# Side-chain changes in a nanobody against a GIY-YIG protein

The target is a bacterial GIY-YIG domain-containing protein.

Target sequence: MKYFVYVLKSLKNNDIYVGSTEDLENRIQLHNSGRVKSTKAYKLWRFLEAMEFSTRSEAVRHEKFLKTGQQKEILKKKYMAS

Starting nanobody, numbered sequentially rather than by an antibody scheme: DVQLVESGGGLVQPGGSLRLSCAASGRISSSYYLGWFRQAPGKEREFIGAIRWSGTRAYYALSEKGRFTISRDNSKNTLYLQMNSLRPEDTAVYYCAAMRRISVLPSAVAYWGQGTLVTVSS

The predicted pose of the binder on its target:
Amino acid sequence: MKYFVYVLKSLKNNDIYVGSTEDLENRIQLHNSGRVKSTKAYKLWRFLEAMEFSTRSEAVRHEKFLKTGQQKEILKKKYMAS
Amino acid sequence: DVQLVESGGGLVQPGGSLRLSCAASGRISSSYYLGWFRQAPGKEREFIGAIRWSGTRAYYALSEKGRFTISRDNSKNTLYLQMNSLRPEDTAVYYCAAMRRISVLPSAVAYWGQGTLVTVSS
Repeated sequence: MKYFVYVLKSLKNNDIYVGSTEDLENRIQLHNSGRVKSTKAYKLWRFLEAMEFSTRSEAVRHEKFLKTGQQKEILKKKYMAS
Repeated sequence: DVQLVESGGGLVQPGGSLRLSCAASGRISSSYYLGWFRQAPGKEREFIGAIRWSGTRAYYALSEKGRFTISRDNSKNTLYLQMNSLRPEDTAVYYCAAMRRISVLPSAVAYWGQGTLVTVSS
């Protein structure tokens, strides 16, 4: 079983979203169809990066790490021109 | 060090198909993703998709519409890009890439091939 931690950028307000999923392509489509409550207001969302993990606990740990203010700021700078 | 050598580019008519190969050599760990980018004239390198070197499932850019398939041959250290229903806008230099994570940024790529030119023209 594969778990992904992924990073998206809103084309509406340039905000960074971090999430985790077992099905990357399907989850991104849910964000952009407005089926995800936390992200529907700022759709559309552009894929930036993903990292793969063997276990859910590893993925959740990495997701939490990327969601820290420091790491979100690093991501915002990294993808500023993207 | 990792070395990547692309081949299989050329001239193809619209609607045609082409398969690109990327021969990988050197110290390729199972944690790498190998994938494809392309660069059309006057444009930035654009991510197409990638596969974990030890894995079987490829991941594609959302803009890709199911015409391209990434695969690898476990026994030959080779990555493939099968391109179908080719259009003139697919004309680009196609690059093989090795990266530690899947990213749309060319700057996240650790190793590049030299590229192979694909021209789609009638």

All structures and outcomes here are computed predictions, untested in the lab.

## Round 1: Arg52→Lys

In the nanobody's CDR2 loop, Arg52 forms a salt bridge with target Glu52. With lysine there, the design scores level with its parent, the best design so far, and the change is dropped. Lys52 keeps the bridge and rests against Glu52, so either positive side chain seems to serve.

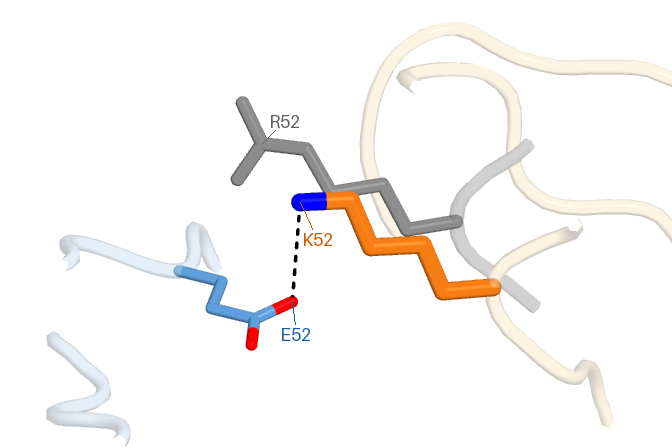
Arg52→Lys beside target Glu52, with the old side chain in gray, the new one in orange and the target in blue. The close-ups each come from a single predicted structure, whose polar contacts are dashed; some don't hold up in repeat predictions, and the text doesn't count them.

## Round 2: Ile102→Asp/Val104→Glu

These CDR3 residues both touch target Phe47, and their backbones hydrogen-bond to those of target Ala50 and Leu48, respectively. Predicted affinity is far lower, and the variant has no reliable binding position. The loop normally pairs with a target strand, where burying carboxylates against nonpolar side chains is probably costly.

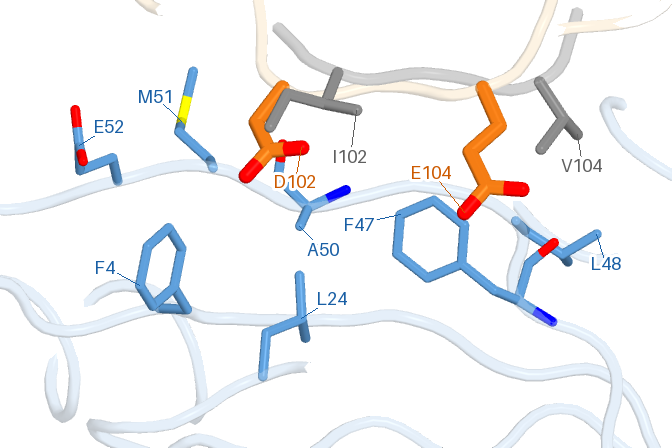
Ile102→Asp/Val104→Glu overlaid on the parent's pose, near target Phe47, Leu48 and Ala50.

## Round 3: Arg101→Tyr/Val104→Ile

In CDR3, Arg101 forms a salt bridge with target Glu49 but sits near the target's positive Lys78. Val104 lies against target Phe47 and Leu48. The variant scores far above the parent and replaces it.

Tyr101 rests on target Glu49 and Met51 and hydrogen-bonds to Lys78, while Ile104 keeps valine's contacts and also reaches target Tyr79. Relief of charge repulsion and fuller packing may both contribute.

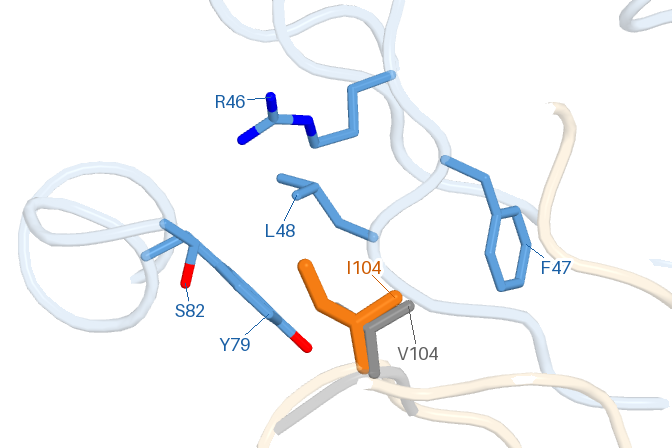
Val104→Ile among target Phe47, Leu48 and Tyr79.

## Round 4: Ile104→Glu/Leu105→Tyr

The nanobody's Ile104 touches target Phe47, Leu48 and Tyr79, and its neighbor Leu105 leans on target Lys78 and Tyr79. This pair scores far below the parent, with no dependable placement on the target. A charge in a greasy patch, an oversized ring, or both could be responsible.

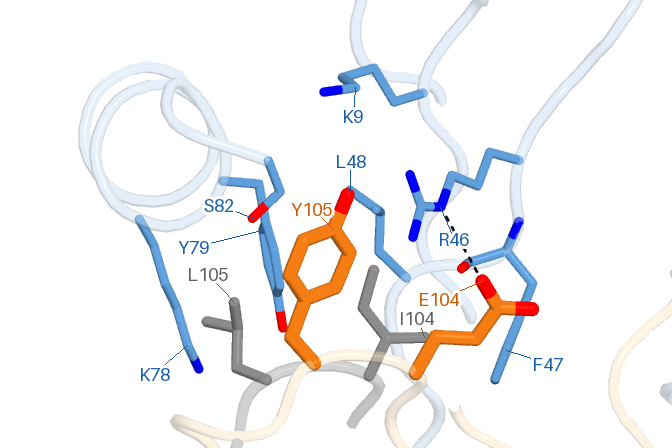
Ile104→Glu/Leu105→Tyr with target Phe47, Leu48, Lys78 and Tyr79.

## Round 5: Ser103→Arg

Ser103, in CDR3, hydrogen-bonds to target Tyr79. With arginine, predicted affinity is much lower. Arg103 gains a salt bridge to target Glu49, but gives up the Tyr79 bond and brings positive charge near target Lys78. The nanobody's Tyr101 also loses its Glu49 and Lys78 contacts, suggesting that the new bridge disrupts more than it supplies.

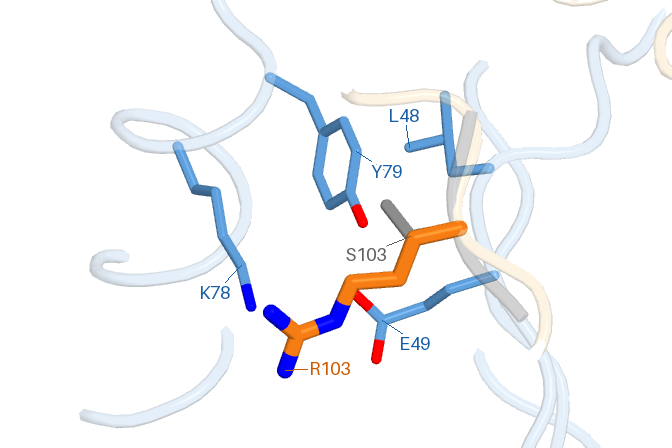
Ser103→Arg near target Glu49, Lys78 and Tyr79.

## Round 6: Tyr101→Val/Leu105→Lys

In the parent, Tyr101 engages target Glu49, Met51 and Lys78, while Leu105 touches target Lys78 and Tyr79. The result scores below the parent. Val101 retains only Met51, Lys105 retains only Tyr79, and nanobody Tyr33 loses a hydrogen bond to target Glu52. Valine's short reach and lysine's charge near Lys78 are both plausible causes.

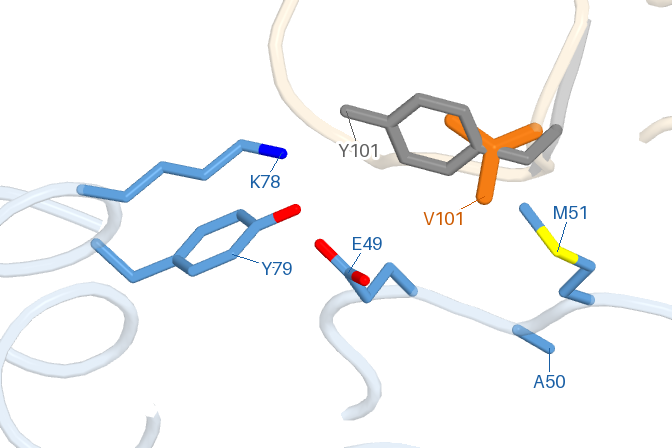
Tyr101→Val beside target Glu49, Met51 and Lys78.

## Round 7: Ile104→Leu

Ile104 sits against target Phe47, Leu48 and Tyr79. Its isomer leucine gives lower predicted affinity. Leu104 preserves the backbone bond to Leu48 but trades Phe47 for target Arg46. Isoleucine and valine both branch next to the backbone and both touch Phe47, so shape appears to matter alongside hydrophobicity.

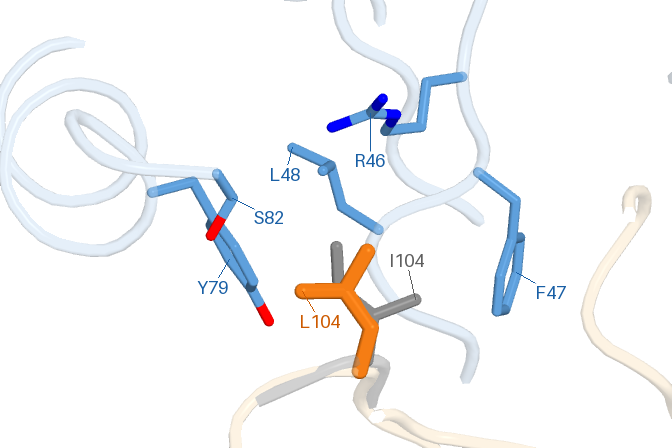
Ile104→Leu with target Arg46, Phe47, Leu48 and Tyr79.

## Round 8: Tyr101→Gly/Ser103→Thr

Tyr101 spans target Glu49, Met51 and Lys78, and Ser103 bonds to target Tyr79. Together the changes score far below the parent. Gly101 only grazes target Ala50, and Thr103 makes faint contact with target Leu48, Glu49 and Tyr79. Glycine removes the ring and may loosen the loop, though this round alone cannot separate the two changes.

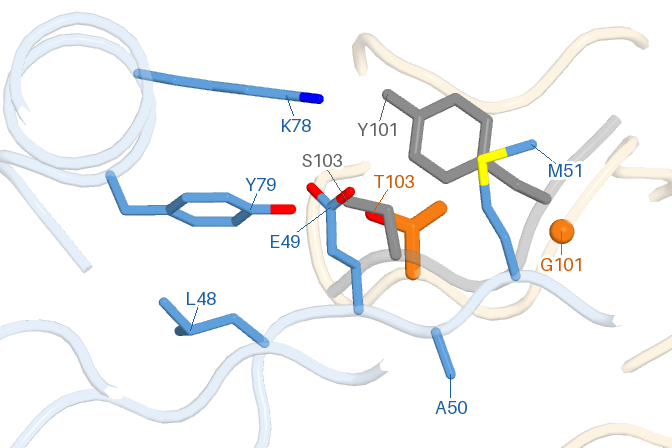
Tyr101→Gly/Ser103→Thr near target Glu49, Ala50, Met51 and Tyr79.

## Round 9: Arg52→Lys/Ile102→Val

The nanobody's Arg52 pairs with target Glu52, and its Ile102 touches target Phe47 and bonds to the Ala50 backbone. Predicted affinity is essentially unchanged, so the parent stays. Both replacements preserve those contacts, which probably explains the tolerance. Elsewhere, nanobody Arg57 and Tyr59 gain packing while Tyr33 loses a hydrogen bond, with no clear net effect.

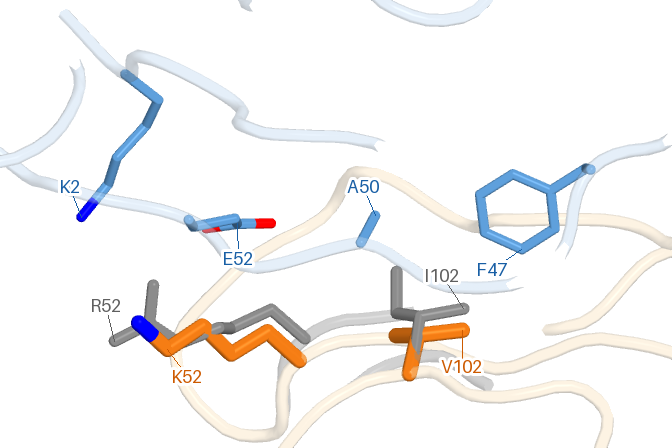
Arg52→Lys/Ile102→Val with target Phe47, Ala50 and Glu52.

## Round 10: Arg57→Val/Ile102→Lys

Arg57, in CDR2, has no lasting target contact in this parent, whereas Ile102 lies against target Phe47. The variant scores far below the parent, and its position on the target is uncertain. A charge beside Phe47 is the likelier cause, although the change at 57 may contribute.

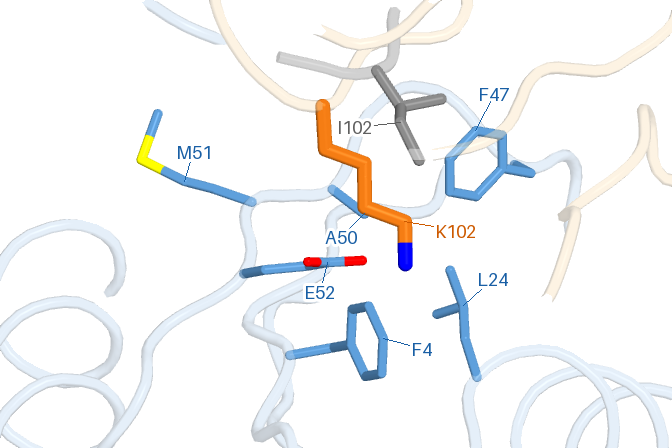
Ile102→Lys superimposed on the parent's pose, near target Phe4, Leu24 and Phe47.

## Round 11: Tyr33→Asp/Tyr101→Ser

In CDR1, Tyr33 hydrogen-bonds to the backbone and side chain of target Glu52, while CDR3's Tyr101 covers target Glu49 and Met51. Predicted affinity is far lower, and no trustworthy complex emerges. Aspartate could repel Glu52, and serine is probably too small to replace the ring's packing.

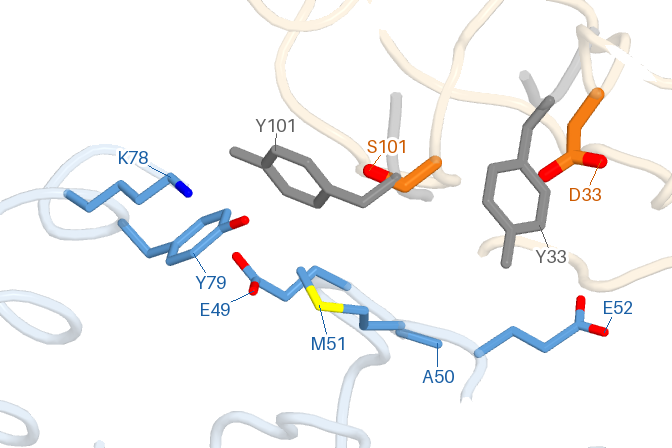
Tyr33→Asp/Tyr101→Ser beside target Glu49, Met51 and Glu52.

## Round 12: Arg100→Gly/Tyr101→Arg

CDR3's Arg100 has no consistent partner on the target, while Tyr101 contacts target Glu49, Met51 and Lys78. This design scores below the parent. Gly100 makes no stable contact either, and Arg101 again bridges to Glu49 close to Lys78. That fits a preference for tyrosine at 101, though glycine may also alter the loop's flexibility.

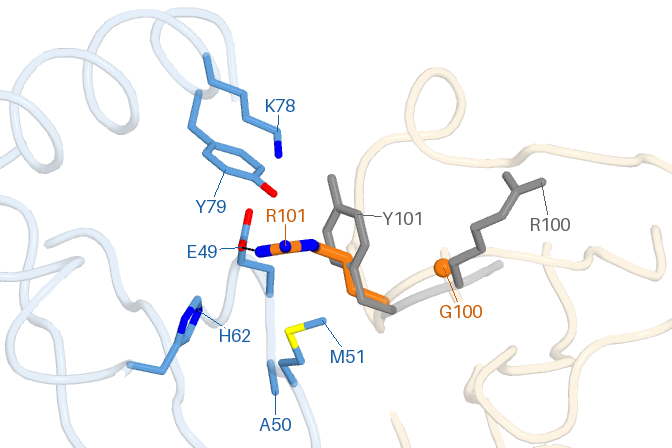
Arg100→Gly/Tyr101→Arg near target Glu49, Met51 and Lys78.

## Round 13: Leu105→Tyr

Leu105 nestles against target Lys78 and Tyr79. Tyrosine makes predicted affinity far lower and leaves the binding geometry unresolved. The site may not accommodate a larger, rigid ring. This change alone could account for round 4, so the cost of Glu104 there remains unknown.

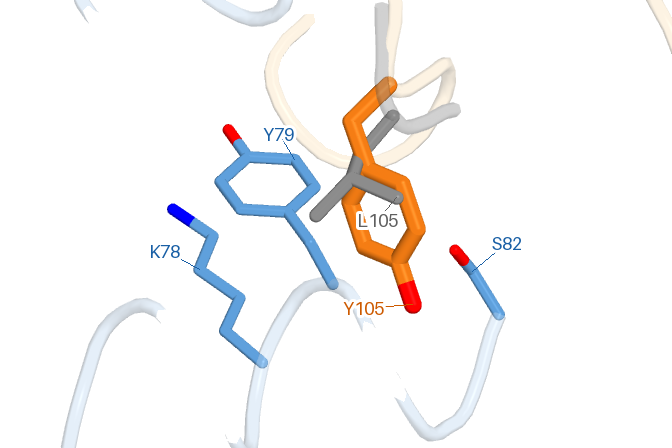
Leu105→Tyr beside target Lys78, Tyr79 and Ser82.

## Round 14: Tyr33→Gln

Tyr33 rests against target Glu52 and hydrogen-bonds to it. The glutamine variant scores about the same as the parent and is not kept. Gln33 only brushes Glu52, while nanobody Arg52 gains contact with target Phe4 and no longer sits near target Lys2. Either tyrosine's bonds add little, or these shifts compensate.

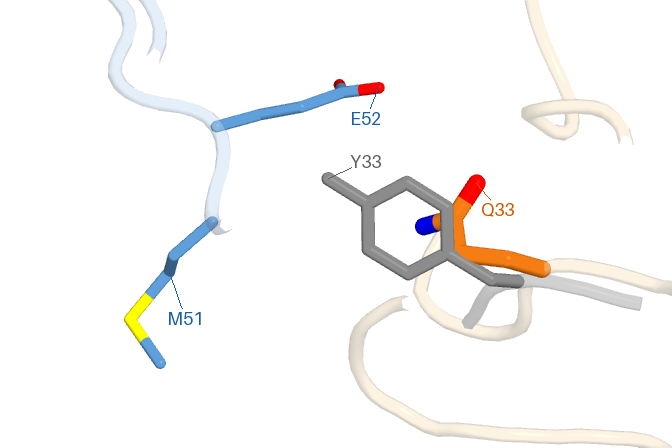
Tyr33→Gln with target Met51 and Glu52.

## Round 15: Ile102→Lys/Ile104→Val

Both nanobody isoleucines touch target Phe47 and pair with the target strand through their backbones. Predicted affinity comes out much lower, with no convincing bound arrangement. Valine fits at 104 in the starting design and Lys102 also appears in round 10, so suspicion falls mainly on the lysine.

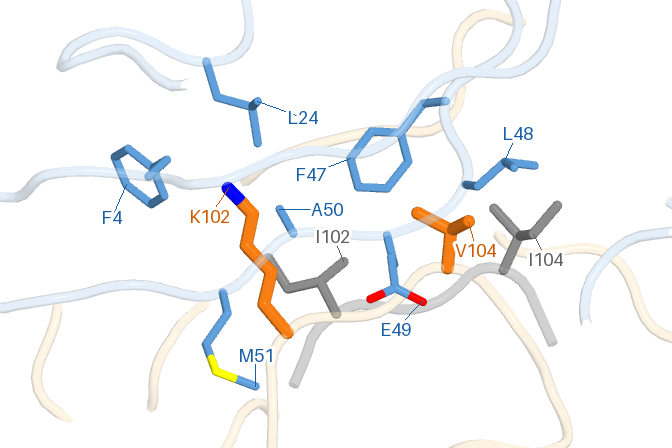
Ile102→Lys/Ile104→Val overlaid on the parent's pose, near target Phe47, Leu48 and Ala50.

## Round 16: Ser103→Thr

Ser103 makes a hydrogen bond to target Tyr79. Threonine scores above the parent and is kept. The bond survives, and nanobody Ile102 gains packing against target Ala50, although Tyr33 loses its bond to the target's Glu52 side chain. Threonine's branching may steady the loop in a strand-like shape. The result also points to Gly101 as the main problem in round 8.

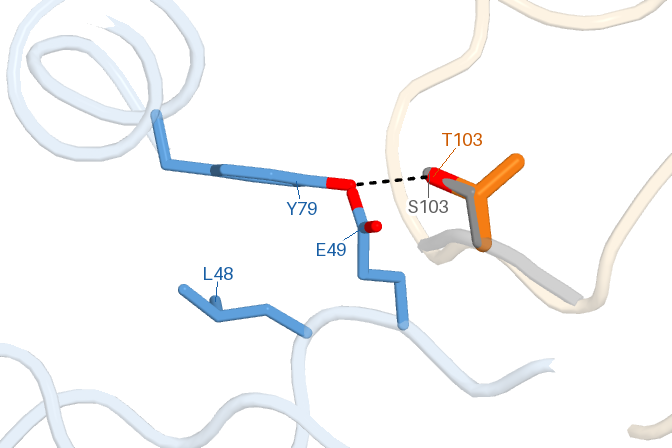
Ser103→Thr beside target Leu48, Glu49 and Tyr79.

## The final design

The best design carries Arg101→Tyr/Ser103→Thr/Val104→Ile and scores far above the starting nanobody. Its interface is predicted with moderate confidence.

Final sequence: DVQLVESGGGLVQPGGSLRLSCAASGRISSSYYLGWFRQAPGKEREFIGAIRWSGTRAYYALSEKGRFTISRDNSKNTLYLQMNSLRPEDTAVYYCAAMRYITILPSAVAYWGQGTLVTVSS

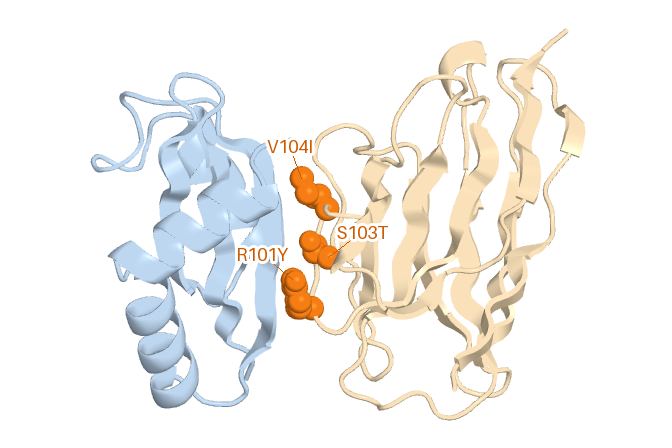
The final complex, with the target in pale blue, the nanobody in pale orange and the changed side chains as orange spheres.

## What this target wants

The predictions favor a CDR3 that pairs with the backbone of target Leu48 and Ala50, with nanobody positions 101 to 105 carrying the interface. They prefer tyrosine at 101, covering target Glu49 and Met51 and bonding to Lys78. Against target Phe47, they favor isoleucine or valine at 102, and isoleucine over leucine at 104. A small hydroxyl side chain, preferably threonine, suits 103 beside target Tyr79, and leucine suits 105.

Around target Glu52 the predictions are more permissive, accepting arginine or lysine at nanobody position 52 and tyrosine or glutamine at 33. They argue against tyrosine at 105 and arginine at 103, despite its salt bridge. Small residues at 101 and charges along the rest of this CDR3 stretch also look worth avoiding, though that evidence comes from paired changes.